Designing a minibinder against a Lokiarchaeota PCI domain-containing protein

This site asks a binder to cover nonpolar side chains while also accommodating the charged and polar groups among them. It lies on a PCI domain-containing protein from a Candidatus Lokiarchaeota archaeon, on a mostly helical surface where tyrosines and leucines sit alongside serines, amides, arginines and carboxylates. The structures and binding outcomes described here all came from computation, and none was measured.

Target sequence: MNPQEFVQLLNEARELMIQEKYTEAIIILENLKDLDKSNEYDYNYDLIHQLYQLDSNCKSAYHQQRILEIIKNISINKSSISLDELDKLLRDMDNLNISEDILRREVELLILRNLLDCKIEGDQLIFS

Starting binder, 64 residues: MLEERLQAVVEFFRREFGKVLKFGNPEEILRALRDGDDDDDAQDYFFLLDAFMRLLEEIIREAQ

Predicted complex (target, then binder):
């Protein structure tokens, strides 16, 4: 794939991320990573840096979106949830397998962003 | 308090950056990812820098 077409797809993924269509953006970004690894073309390092940064940003945004949706639903009738149970809900409802370290990071980011009104105490997420 | 929030942000990113910098400098990390020596945790470096800058911008915007 020539660099101009590569950049067009990268920009398409950016637009999808702006529209919060994260799963569609991730499909494009994973294909671009596969193309780079195929060695059919030697893409510029700066361009590939942007690719991996956007991929990581998109996956984190998707994780945070799904976490917020789950907590919104369960906080109606619960005062807390363990991180292990939250991880299980993400697997069961969204087919997301993320490590406990990544889950804790995403929850902490949501708290720091004032998007989630909770405290983390040990393995428990305590709703306010 | 704004001071407590900023301290929490700095401590969080200091901890998270500490986890990823052990994989090398950013150029070394990118080369490893491109070669298929996939360490998804190492890719987090790129996310963390962007997340830190964005969060600081949000806090500054909210304080205005």
């Amino acid at each position: 794939m020539n660099p101009q077409e590569f950049v067009q797809l990268l920009n398409e993924a950016r637009e999808l991320m702006i529209q919060e269509k994260y799963t569609e953006a991730i499909i494009i970004l994973e294909n671009l990573k596969d193309l780079d690894k195929s060695n059919e073309y030697d893409y510029n390092y700066d361009l590939i840096h942007q690719l991996y940064q956007l991929d990581s940003n998109c996956k984190s945004a998707y994780h945070q979106q799904r976490i917020l949706e789950i907590i919104k639903n369960i906080s109606i009738n619960k005062s807390s949830i363990s991180l292990d149970e939250l991880d299980k809900l993400l697997r069961d409802m969204d087919n997301l397998n993320i490590s406990e370290d990544i889950l804790r990071r995403e929850v902490e980011l949501l708290i720091l962003r004032n998007l989630l009104d909770c405290k983390i105490e040990g393995d428990q997420l305590i709703f306010s | 308090m704004l001071e407590e929030r900023l301290q929490a942000v700095v401590e969080f990113f200091r901890r998270e950056f500490g986890k990823v910098l052990k994989f090398g400098n950013p150029e070394e990390i990118l080369r490893a990812l491109r070669d298929g020596d996939d360490d998804d945790d190492a890719q987090d470096y790129f996310f963390l820098l962007d997340a830190f800058m964005r969060l600081l911008e949000e806090i500054i915007r909210e304080a205005q």

In the starting model, the binder's first helix laid Phe12 against target Arg105, Glu108, Leu109 and Leu112. Its second helix set Leu30 among target Tyr45, Ile48, His49 and Tyr52, and its third reached from target His49 across to Arg113. Each variant was made from the best design so far, called the parent, and compared with it. Changes were kept only when the variant scored above the parent.

L33V+E58D scored below the parent. Binder Val33 still touched target Tyr52, and binder Asp58 kept the salt bridge to target Arg113. Elsewhere, binder Gln43 and Phe46 lost hydrogen bonds while other contacts formed. The shorter side chains may have shifted the binder's seating, but neither can be blamed individually.

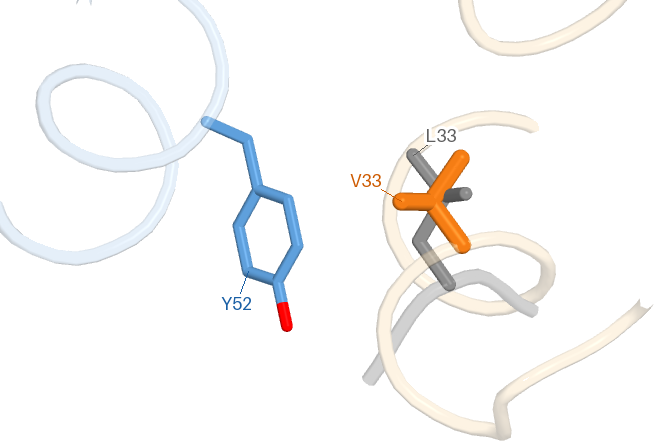
L33V beside target Tyr52, with the old side chain in gray, the new one in orange and the target's residues in blue. These views use one predicted model apiece and draw its polar contacts as dashes; the text counts only contacts that most of the models share.

R15H was predicted to be neutral. Binder Arg15 had formed a salt bridge with target Glu108, whereas histidine found no lasting partner. Binder Glu16 also ceased to lie close to that glutamate, so reduced repulsion may have offset the lost attraction.

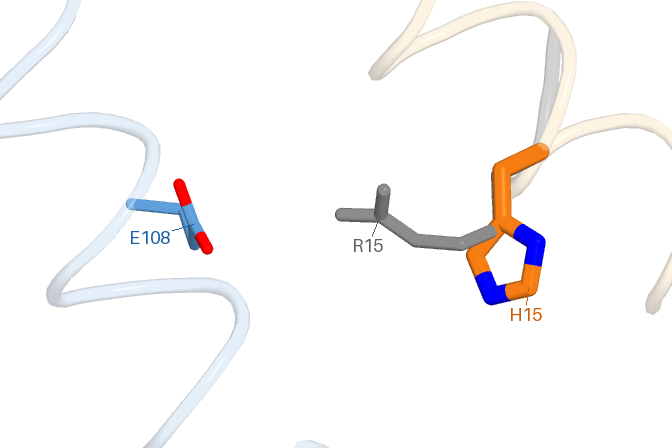
R15H, shown with target Glu108.

With R15E+F47L, computed binding went down. Binder position 15 again lost its salt bridge, and Leu47 retained the phenylalanine's contacts with target Ser56, Ser60 and Arg105 but missed Asn57 and Leu109. Since losing the bridge had been tolerated before, the smaller side chain is a plausible cause, although an added negative charge near target Glu108 could also have hurt.

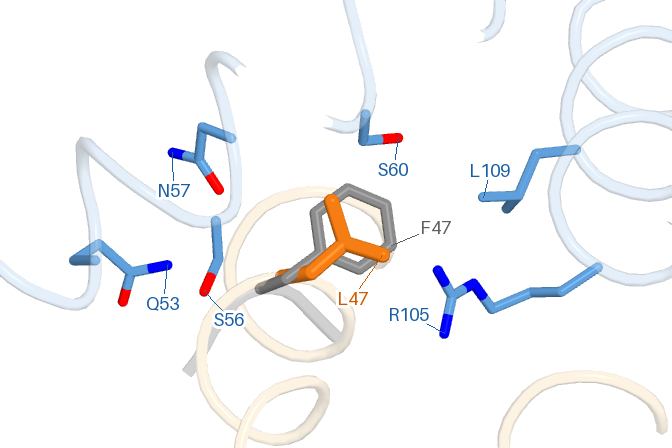
F47L among target Ser56, Asn57, Ser60, Arg105 and Leu109.

D50V scored above the parent and was carried forward. Binder Asp50 had hydrogen-bonded to target Asn57, while valine rested against Gln53, Ser56 and Asn57 of the same target helix. Stripping water from a carboxylate is costly, so valine probably covered this uncharged patch more cheaply. Binder Glu16 also gained a salt bridge to target Arg105.

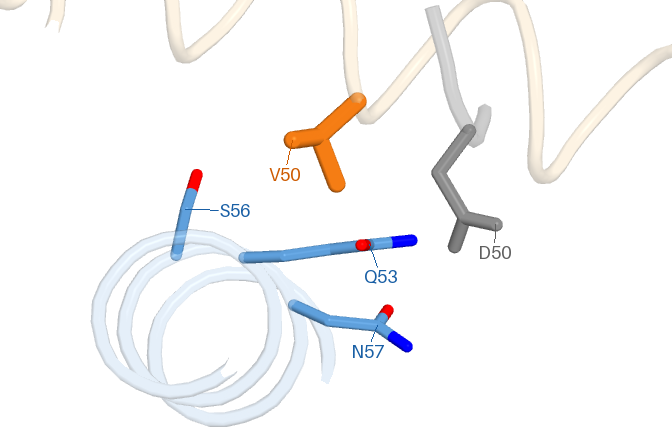
D50V with target Gln53, Ser56 and Asn57.

K19Y+E58K was predicted to be strongly deleterious, and the binder could not be placed reliably. In the parent, binder Lys19 only grazed target Arg105, whereas binder Glu58 paired with target Arg113. Facing that arginine with a positive charge is the likelier cause, though the changes were not separated.

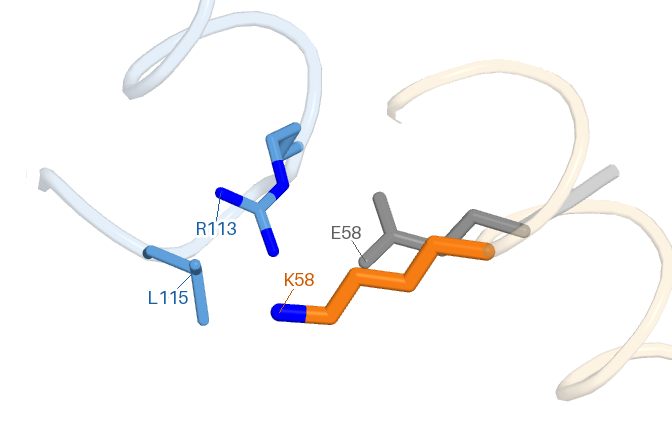
E58K near target Arg113 and Leu115, with the variant laid onto the parent's pose.

A51F scored far below the parent. Binder Ala51 had touched target Leu109, and the ring reached both Leu109 and Arg113. Meanwhile binder Phe47 exchanged target Glu106 for Ser60, and binder Leu48 left target Arg105. Positions 47 and 51 lie a helical turn apart, so the two rings may have competed for room.

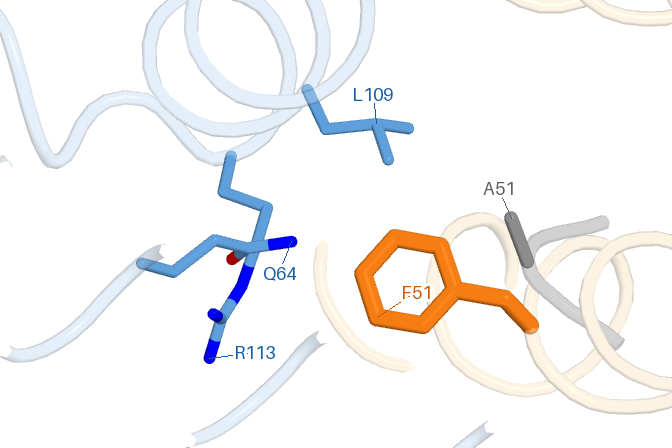
A51F with target Gln64, Leu109 and Arg113.

Computed binding went down sharply with L33W. Binder Trp33 kept the leucine's contact with target Tyr52 and added target Ile48, while binder Leu48 lost touch with target Arg105. The bulky indole may have tilted the binder, but the contacts scarcely explain so large a drop.

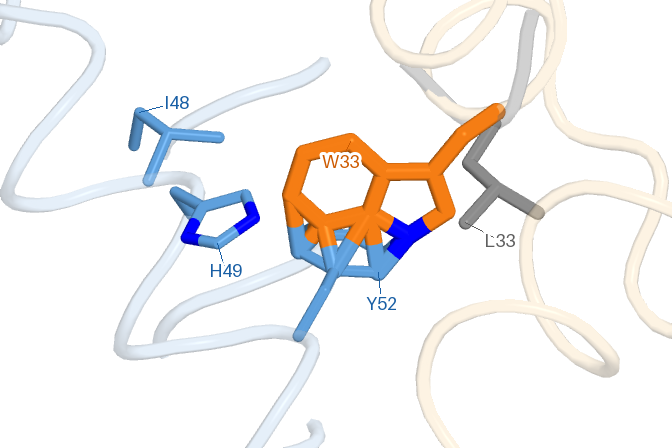
L33W beside target Ile48, His49 and Tyr52.

R5Y scored far below the parent and gave no trustworthy model of the complex. Binder Arg5 had hydrogen-bonded to the backbone of target Leu112. A long, flexible donor suits a backbone carbonyl, and the stiffer tyrosine presumably could not reproduce that geometry.

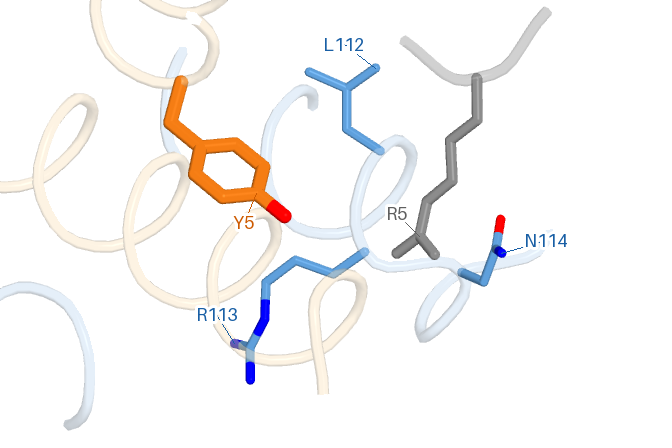
R5Y superimposed on the parent's pose, with target Leu112, Arg113 and Asn114.

V20I left computed binding essentially unchanged. Binder Val20, in a loop, had only brushed target Arg105, and isoleucine made no persistent contact. The position was probably too peripheral for an extra carbon to matter.

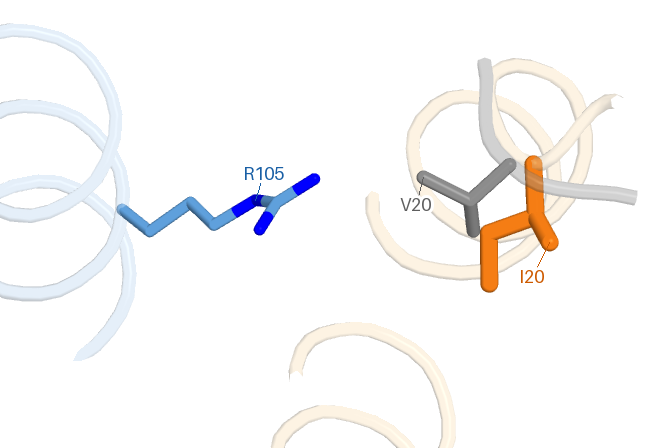
V20I, shown with target Arg105.

F47D+A51F was predicted to be beneficial, and both changes joined D50V in the parent. Binder Phe47 had lain against target Arg105, Glu106 and Leu109, whereas the aspartate hydrogen-bonded to target Ser56. Binder Phe51 now covered target Ser56, Ser60, Arg105 and Leu109, where alanine had reached only Leu109. A51F alone had scored far below the same parent, so its effect depended on position 47. Removing one ring apparently let the other take over its site from the next helical turn. F47D was never tried alone.

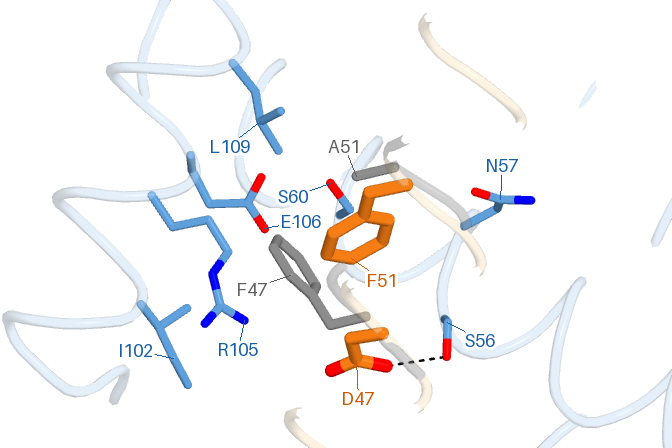
F47D+A51F among target Ser56, Ser60, Arg105, Glu106 and Leu109.

E27M scored about level with the parent. Both glutamate and methionine at binder position 27 leaned on target Tyr45, which suggests that this contact depended little on charge.

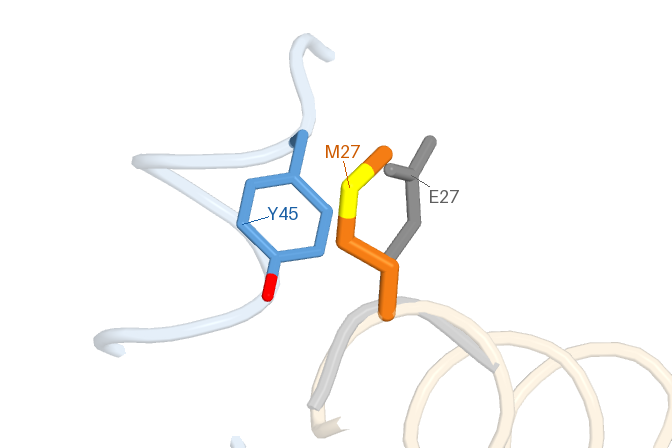
E27M beside target Tyr45.

F46G sent computed binding steeply down, leaving the binder's placement uncertain. Binder Phe46 had covered target His49, Tyr52 and Gln53. Glycine offers no side chain to that surface, and its flexibility may also have loosened the third helix.

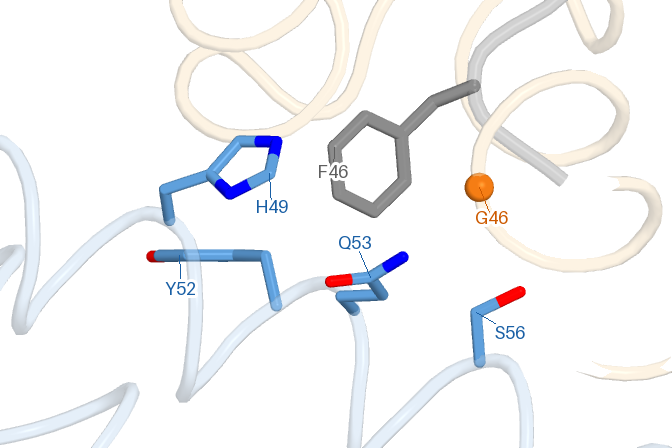
F46G with target His49, Tyr52, Gln53 and Ser56.

P26G+G36A scored far below the parent, with no dependable bound arrangement. Binder Pro26 and Gly36 had made only glancing contact with target Tyr45 and Lys37, respectively, so lost contacts explain little. Proline restricts the backbone and glycine permits unusual turns, so either change could have disturbed the setting of the second helix.

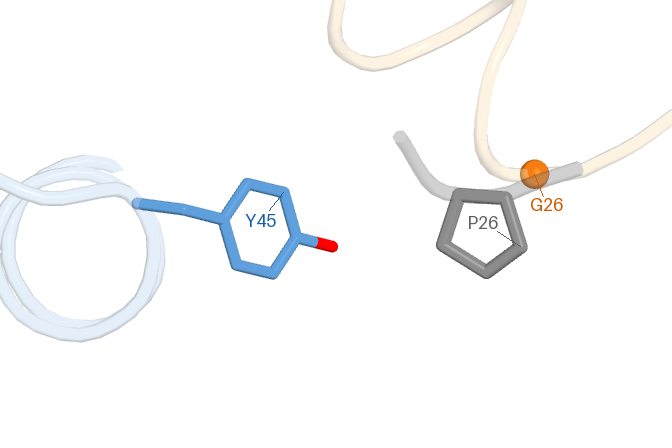
P26G overlaid on the parent's pose, near target Tyr45.

V50D was predicted to be strongly deleterious. The restored binder aspartate regained its hydrogen bond to target Asn57 and still touched Gln53, but lost Ser56. Binder Leu48 and Phe51 also came away from target Arg105, and binder Phe13 from target Leu109. Valine was thus preferred in both backgrounds, consistent with the hydrogen bond failing to repay the cost of burying a charge.

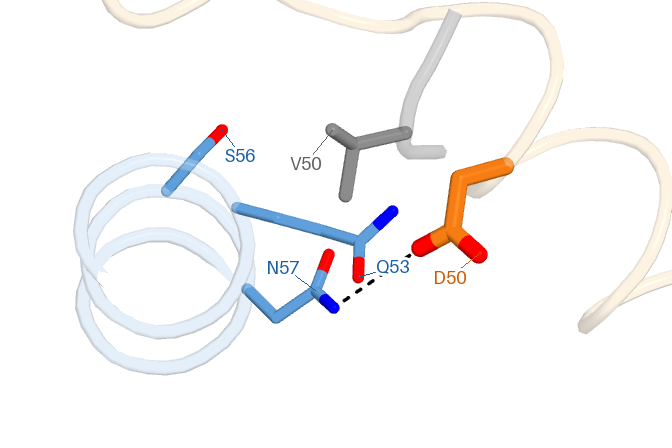
V50D with target Gln53, Ser56 and Asn57.

For R5L+R34K, computed binding went far down, and no reliable complex emerged. Binder Arg34 had made a salt bridge to target Asp36, hydrogen-bonded to the backbone of target Tyr43 and lain along target Ile48 and Tyr52. Lysine keeps the charge without the branched guanidinium, and leucine at binder position 5 cannot offer a side-chain hydrogen bond to target Leu112. Either loss might have sufficed.

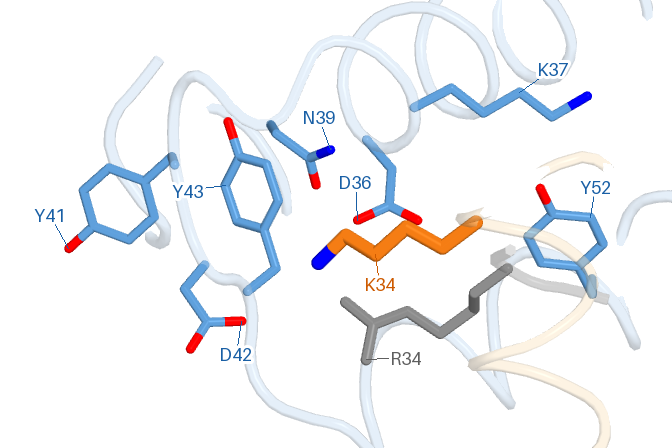
R34K with target Asp36, Asp42, Tyr43 and Tyr52.

R34L+D44E also scored far below the parent, with the pose unresolved. Leucine could supply none of binder Arg34's polar bonds, and lengthening binder Asp44 may have strained its salt bridge with target Arg105. Their shares of the drop could not be separated.

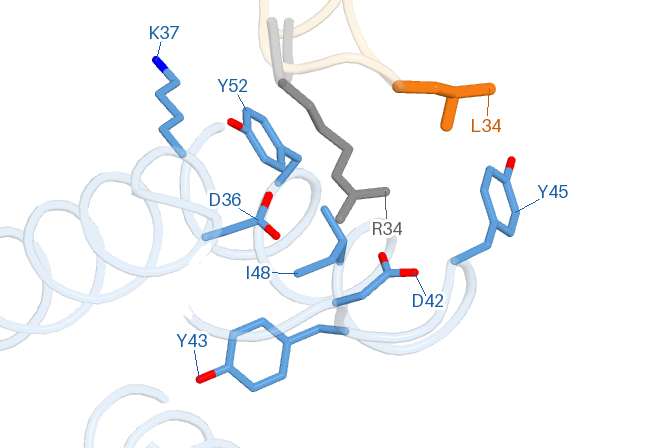
R34L placed on the parent's pose, with target Asp36, Tyr43, Ile48 and Tyr52.

R34V was predicted to be strongly deleterious on its own, again without a credible pose. This isolated binder position 34, where a short nonpolar side chain presumably left target Asp36 and the Tyr43 backbone without their partner.

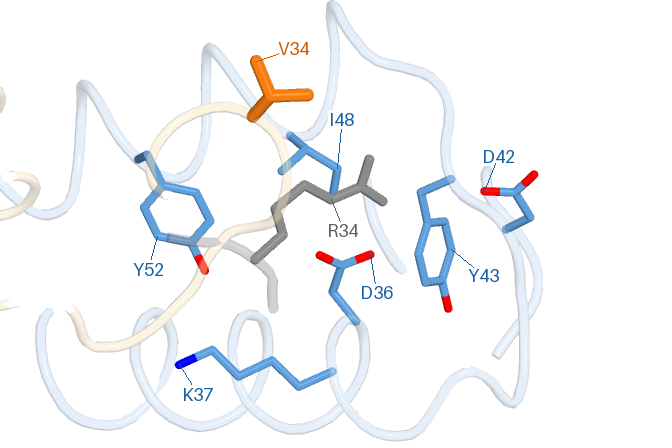
R34V laid onto the parent's pose, among target Asp36, Tyr43, Ile48 and Tyr52.

With F13Y+F46V, computed binding dropped steeply and the docking became uncertain. Binder Phe13 had touched target Leu109, where an added hydroxyl might be poorly accommodated. Valine at binder position 46 offered much less surface to target His49, Tyr52 and Gln53. That would agree with F46G, although either change could have contributed.

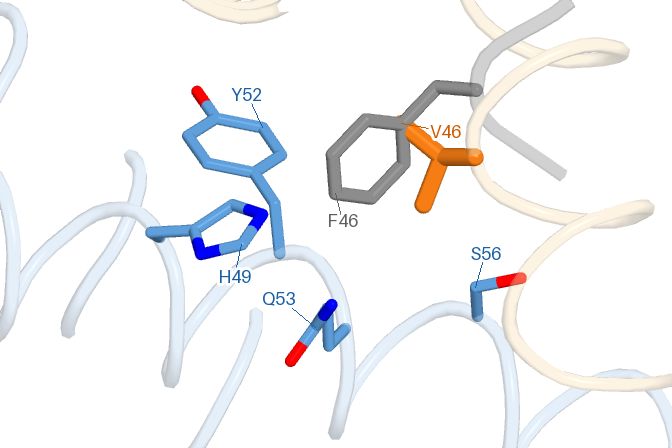
F46V beside target His49, Tyr52, Gln53 and Ser56.

R34K+R54L scored far below the parent. Binder Lys34 kept the salt bridge to target Asp36 and the contact with Tyr52, but lost the target's Tyr43 backbone and Ile48. Binder Leu54 gave up the arginine's contact with target Asn57, and binder Glu16 lost its bridge to target Arg105. Charge alone may be insufficient at position 34, though lysine was never tested there by itself.

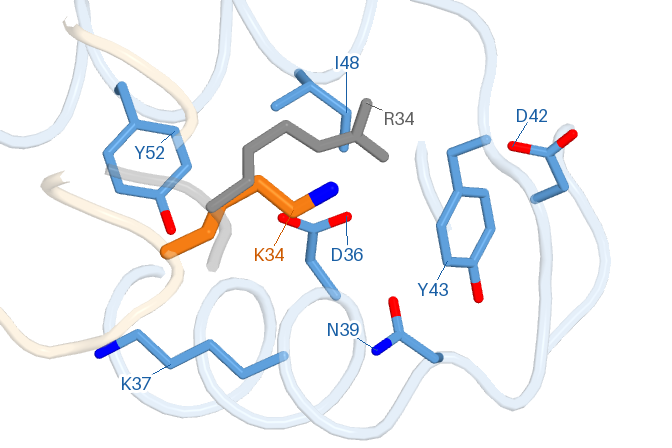
R34K with target Asp36, Tyr43, Ile48 and Tyr52.

The best design overall carried F47D+D50V+A51F, all on the third helix. It scored far above the starting design, and its interface was predicted with confidence.

Final sequence: MLEERLQAVVEFFRREFGKVLKFGNPEEILRALRDGDDDDDAQDYFDLLVFFMRLLEEIIREAQ

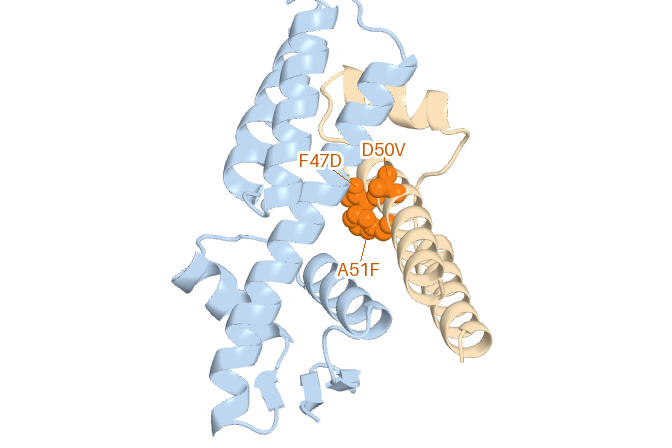
The whole final complex, with the target in pale blue, the binder in pale orange and the side chains that differ from the start as orange spheres.

Against this target, the predictions favor a third helix with a well-fitted nonpolar face: binder Phe46 over target His49, Tyr52 and Gln53, valine rather than aspartate at binder position 50, and one aromatic ring over target Ser56, Ser60, Arg105 and Leu109. That ring did best at binder position 51, accompanied by a small polar Asp47. On the flanks, they favor binder Arg5 reaching the backbone of target Leu112, and binder Arg34 engaging both target Asp36 and the Tyr43 backbone. An acidic side chain at binder position 58, opposite target Arg113, is probably worth keeping. Binder Phe12 and Leu30 made broad contacts but were never varied, while positions 15, 20 and 27 each tolerated a substitution. The predictions argue against rings at both binder positions 47 and 51, tryptophan at 33, shrinking Phe46, replacing Arg5 or Arg34, and altering Pro26 and Gly36 together.